The target is an ASCH domain-containing protein from Novosphingobium.

Target sequence: MKALTVHQPFASLIMAGAKPYEFRSWRPHAAMIGQRVVIHASSRKISKPLAADLFVAVRDQALSSIVTATLDPAKALPVLARAWEPAGEPLPLSAGLGTVIIGQPIPAQEVADAPGLPLAEGEQDLWAWPMLDVQRWTQPAPESGAQRFWHWTRS

Starting minibinder: MSRIEEKVEEAREVYRELKREFEEAKRRYRRNPNSPATREEVRRVERRIEEFLDKLEELLERAEHNPASSREIEKMLAFAQYYLELLS

Structure prediction before any mutation:
Amino acid sequence: MKALTVHQPFASLIMAGAKPYEFRSWRPHAAMIGQRVVIHASSRKISKPLAADLFVAVRDQALSSIVTATLDPAKALPVLARAWEPAGEPLPLSAGLGTVIIGQPIPAQEVADAPGLPLAEGEQDLWAWPMLDVQRWTQPAPESGAQRFWHWTRS
Amino acid sequence: MSRIEEKVEEAREVYRELKREFEEAKRRYRRNPNSPATREEVRRVERRIEEFLDKLEELLERAEHNPASSREIEKMLAFAQYYLELLS
């Protein structure tokens, strides 16, 4: 099984079912479409300023980015709150969190058209990867990551 | 101007330059996506942004007693991380 490394809080947002699309400037190889992959949280420290900005934007519905406009607010806010100001256990880093099925990528413009959101500079050439059939593990599986798709050896 | 404020001004210039270089590298990649050179250029700028994020985190620690500088550093962190994570 392959893994995809994602920075927090976005890895946990996917696993909470709050983030239906992963946005990338590249498409998954055709053989990966429809495949189950591990979502792995990177080692990169969570940016509290970013988590705060995302939380406030979603809470107040001041949605100016394709990411915040596509989040499910009810599922996203608890994750973002934990990323910004954890009251308990912080979001996991350097760990596999669970699995998803990668859906057929679509241009980010097609996702933005439904809410009528003008794409910002830098968002116009992204691909939206549907994150389907989310299966969150009860315990994160510690593992170091790699770039793009890499081979997950734990089961 | 204090020493921390000088470092923040230096960081703002580096941020502006890295953002410009990243968008140019992405434009060249979009025009020629099958070129290994344009793909590698984007990756090089991504790595430079990652290094810059680490430096900003260090600078934020040094700026903890300067609220205006801390706020400016936090803004740069949020934008740079957004570009790196979501738009690469």

All structures and effects on binding described here were predicted computationally, and none was measured.

The first step, E57D/L86M, was predicted to be severely damaging. Binder Glu57, on helix 2, had only grazed the target's Arg44 and Lys45, and Leu86, on helix 3, had only grazed the target's Phe23 and Leu126. The variant could not be placed reliably on the target, so the cause remained unclear.

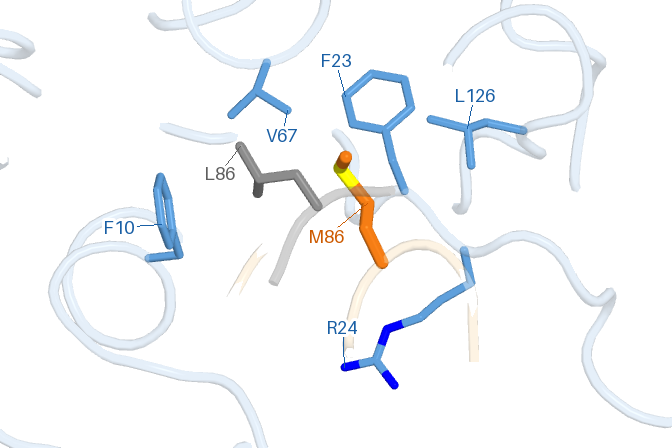
L86M near target Phe23 and Leu126, with the old side chain in gray, the new one in orange and target residues in blue. In every panel, a dashed line is a polar contact in that particular model; a bond that most other predictions lack is treated as absent in the text.

With D54E/L86I, the modelled interaction became far weaker. Asp54, on binder helix 2, had formed a salt bridge with target Arg44. Glutamate keeps the charge but lengthens the reach, while isoleucine branches closer to the backbone than leucine. No trustworthy complex emerged to show which mattered.

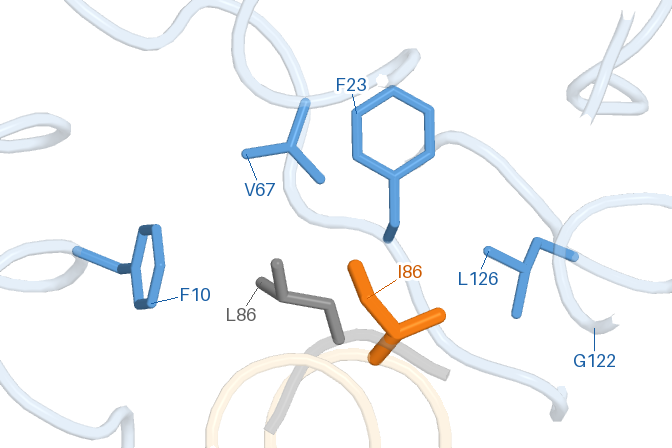
L86I near target Phe10, Phe23 and Leu126.

H65G/E85H was predicted to improve binding greatly. Position 65, in a binder loop, made no lasting target contact before or after. On helix 3, Glu85 had rested against target Phe10; His85 kept that contact and added a hydrogen bond to target Glu22. Replacing a carboxylate with a hydrogen-bond donor beside an acid plausibly helped, although the glycine may also have contributed. Both substitutions were carried forward.

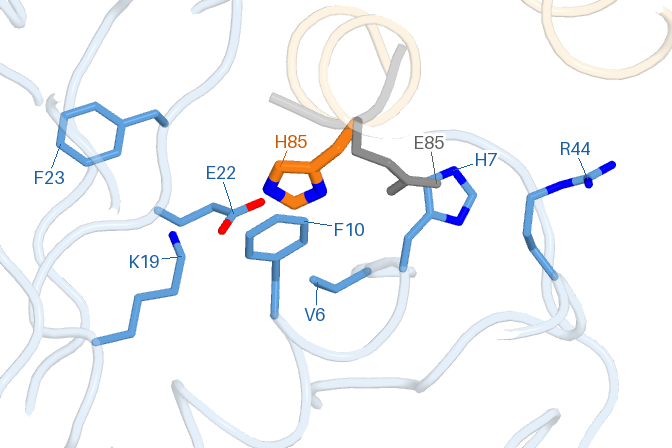
E85H with target His7, Phe10 and Glu22.

R43Y/Q81F was predicted to impair binding. On binder helix 2, Arg43 had hydrogen-bonded to target Gln147, whereas the tyrosine lay against target Trp26 and Arg148. On helix 3, Phe81 kept the glutamine's contacts with target Arg44 and Leu50 but traded Ser47 for His7. The binder shifted, and its Glu23 and Lys26 lost hydrogen bonds to the target backbone, suggesting that the added rings fitted only at a cost elsewhere.

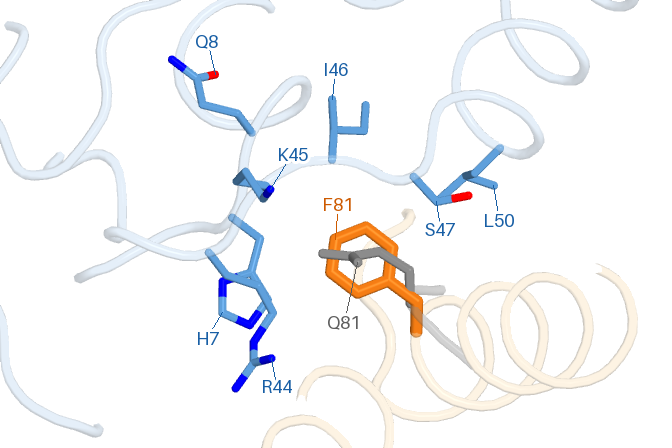
Q81F among target His7, Arg44, Ser47 and Leu50.

The modelled interaction weakened sharply with Y15F/K26Q, both on helix 1. Neither residue at binder position 15 engaged the target consistently. Lys26 had hydrogen-bonded to the backbone of target Gly122 and Gln124, but the shorter glutamine retained only its packing on target Ser25. Losing hold of that loop was a possible cause.

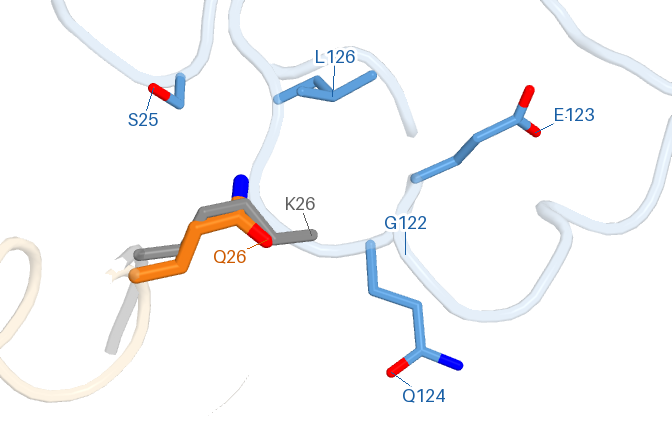
K26Q beside target Ser25, Gly122 and Gln124.

E50M/H85D was predicted to be highly damaging. Glu50, on binder helix 2, had leaned on target Arg44, and methionine removed the charge facing that arginine. Asp85 put an acid back where histidine had bonded to target Glu22. Both changes looked electrostatically unfavorable, but the binder's placement was too uncertain to tell.

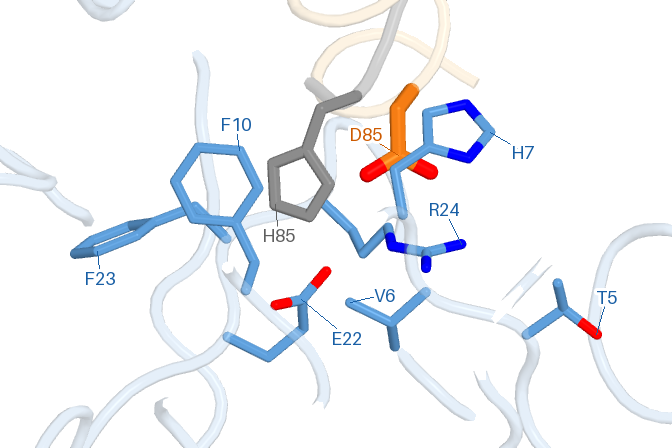
H85D near target Phe10 and Glu22.

Y29I/R43Q was predicted to be strongly advantageous. Ile29, on binder helix 1, packed against target Ser25 and Trp26 as the tyrosine had, and Gln43 preserved the hydrogen bond to target Gln147. Target Arg44 switched its salt bridge from binder Asp54 to Glu50, and binder Tyr82 gained contact with target Phe10. Smaller side chains may have let the helices settle better, though neither substitution was tested alone. This became the best design so far.

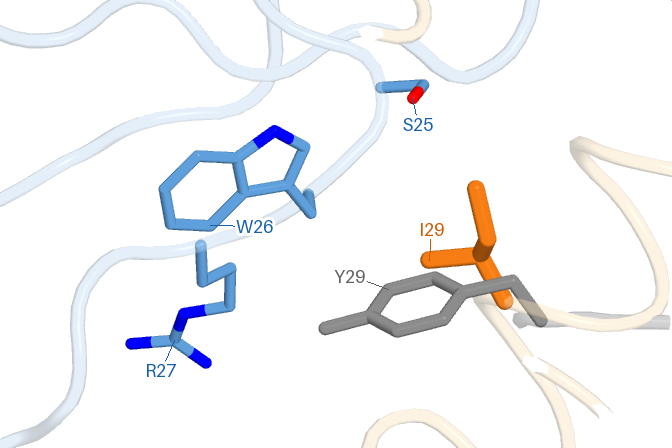
Y29I against target Ser25 and Trp26.

I29Y/L77A was predicted to impair binding substantially. The restored binder tyrosine still touched target Ser25 and Trp26 and even hydrogen-bonded to Arg148. On helix 3, however, Ala77 lost the leucine's contact with target Pro49. Either the returning ring or the lost hydrophobic packing could have been responsible.

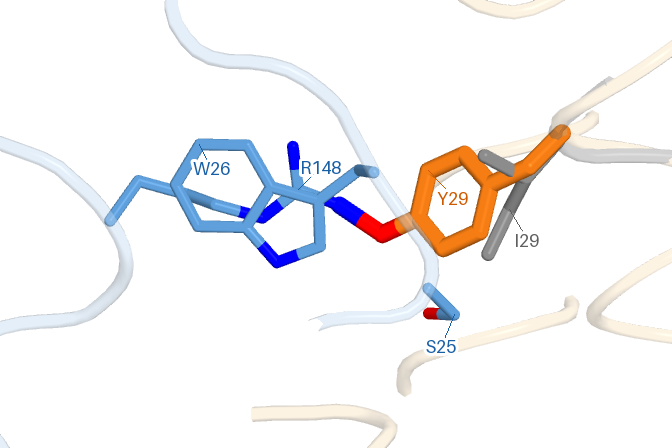
I29Y with target Ser25, Trp26 and Arg148.

For E23R/I29Y, the modelled interaction was much weaker. Glu23, on binder helix 1, had sat near the like-charged target Asp125, so arginine might have relieved a repulsion. Combined with Tyr29, it gave no dependable binding arrangement, and its contacts could not be judged.

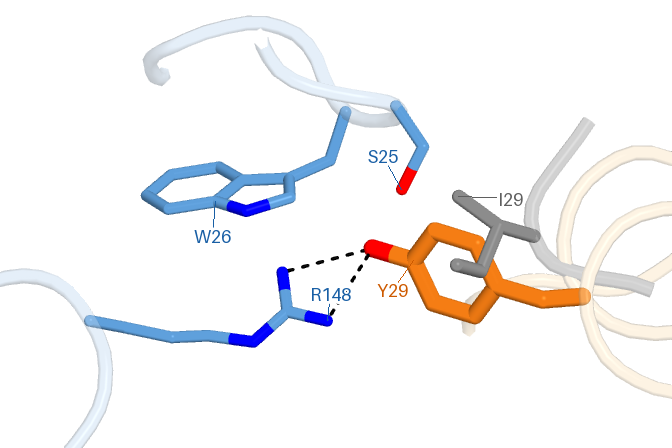
I29Y near target Ser25 and Trp26.

E9A/I29Y was predicted to be very damaging. Position 9, on binder helix 1, had no persistent target contact in either form. Tyr29 touched target Trp26 but no longer Ser25, while binder Glu50 lost its salt bridge to target Arg44 and binder Tyr82 left target Phe10. This pointed more directly to a preference for isoleucine at 29, although an indirect effect of Ala9 remained possible.

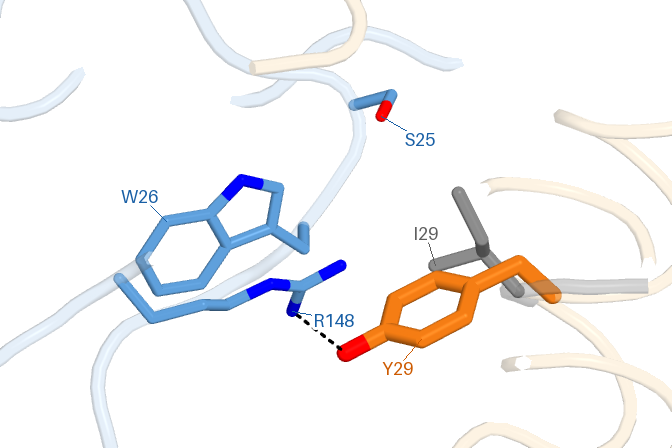
I29Y beside target Trp26 and Arg148.

K26Q/Y83L was predicted to be tolerated, with binding essentially unchanged. This time binder Gln26 hydrogen-bonded to target Ser25 and the Gly122 backbone and packed against Asp125. Position 83, on binder helix 3, only brushed the target as either residue. Lysine was thus not essential at 26, perhaps provided its replacement still gripped the loop. Neither substitution was kept.

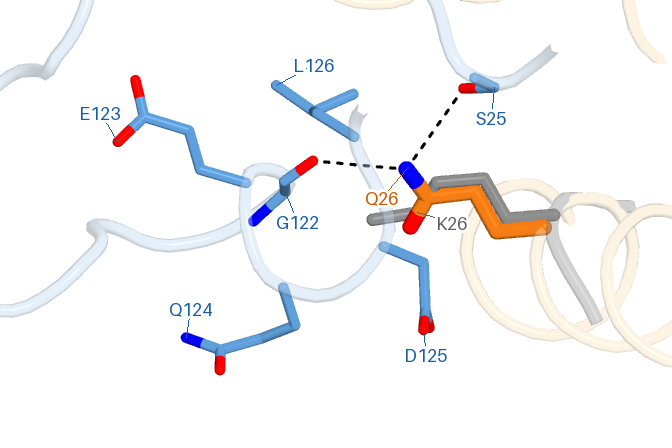
K26Q with target Ser25, Gly122 and Asp125.

The modelled interaction became considerably weaker with Q81H/L87F. Binder Gln81 had hydrogen-bonded to target His7 and packed on Ser47 and Leu50; histidine touched target Arg44 and Ser47 but lost His7 and Leu50. Binder position 87 remained marginal near target Ser25 and Trp26. As with Phe81, a rigid ring may have suited this site less than a flexible amide.

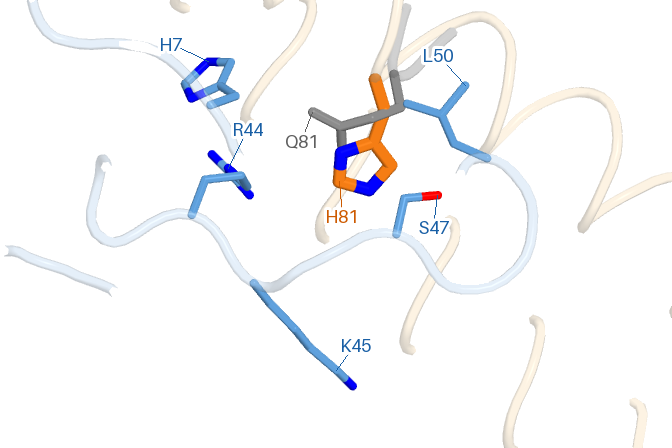
Q81H among target His7, Arg44, Ser47 and Leu50.

L84F/L86A, on helix 3, was predicted to impair binding markedly. Binder Leu84 had packed on target His7 and Arg44, but phenylalanine kept only His7. Binder Leu86 now lay against target Phe23 and Leu126; alanine preserved its backbone hydrogen bonds to target Ser25 but lost Phe23. Reduced packing at either position could have accounted for the decline.

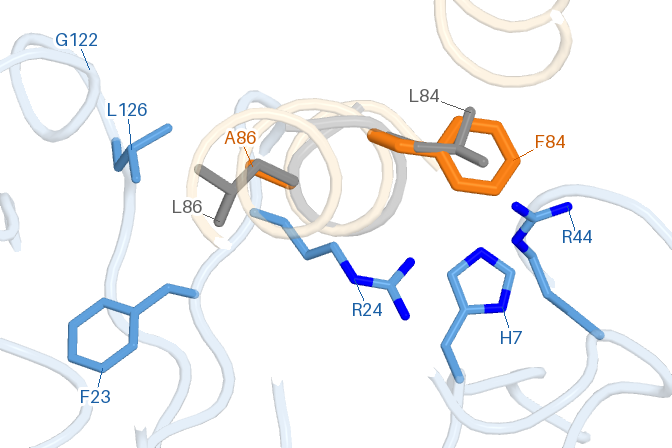
L84F/L86A with target His7, Phe23, Arg44 and Leu126.

F22L/I29L was predicted to be heavily damaging. On binder helix 1, Phe22 had covered target Gly122, a contact that leucine did not sustain. Leu29 scarcely reached target Ser25 and no longer packed on Trp26. Both positions stayed hydrophobic, suggesting that side-chain shape mattered.

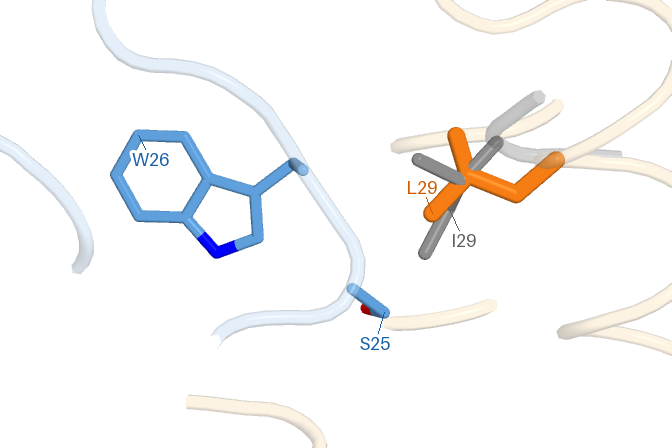
I29L near target Ser25 and Trp26.

E23R/Y82K left the modelled interaction about as strong as in the best design so far. Binder Arg23 formed a salt bridge with target Glu121. Lys82, on helix 3, gave up the tyrosine's packing on target Phe10 and Val67 and its hydrogen bond to Glu123. The binder shifted, its Lys26 pairing with target Asp125 while its Lys19 released target Glu121. Gains and losses may have cancelled, and the pair was not adopted.

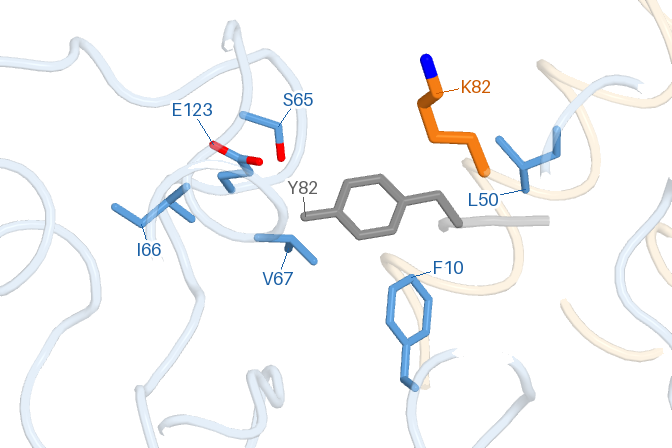
Y82K with target Phe10, Leu50, Val67 and Glu123.

The best design overall carried Y29I/R43Q/H65G/E85H. Its interface was confidently modelled, and it was predicted to bind far better than the starting minibinder.

Final sequence: MSRIEEKVEEAREVYRELKREFEEAKRRIRRNPNSPATREEVQRVERRIEEFLDKLEELLERAEGNPASSREIEKMLAFAQYYLHLLS

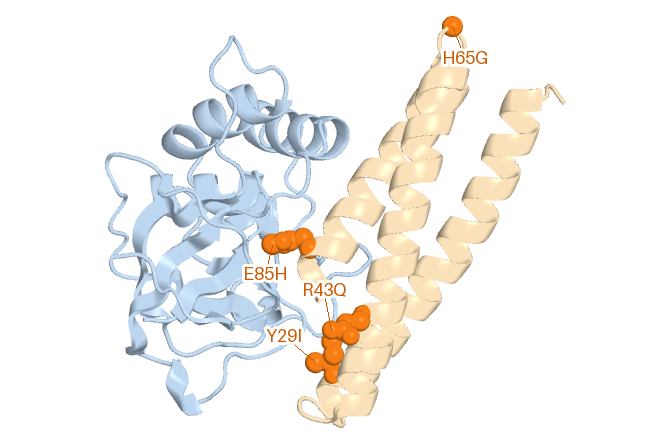
The final complex, with the target in pale blue, the binder in pale orange and side chains that differ from the start as orange spheres.

Although paired substitutions leave individual contributions uncertain, the predictions favor a binder that lays close-fitting side chains along helix 3. These include histidine at 85 against target Phe10 and Glu22, glutamine at 81 bonding to target His7, and leucines at 77, 84 and 86 against target Pro49, His7 and Phe23, respectively.

On helix 1, they favor phenylalanine at 22 over target Gly122, isoleucine at 29 against target Ser25 and Trp26, and a donor at 26 that reaches the backbone around target Gly122. Binder Lys19 and Arg30 complement the target's acidic Glu121 and Asp125. On helix 2, they favor glutamine at 43 for target Gln147, with acids at 50 and 57 for target Arg44 and Lys45.

The predictions argue against an acid at binder position 85, rings at 81, tyrosine or leucine at 29, and trimming the hydrophobic side chains at 22, 77 or 86.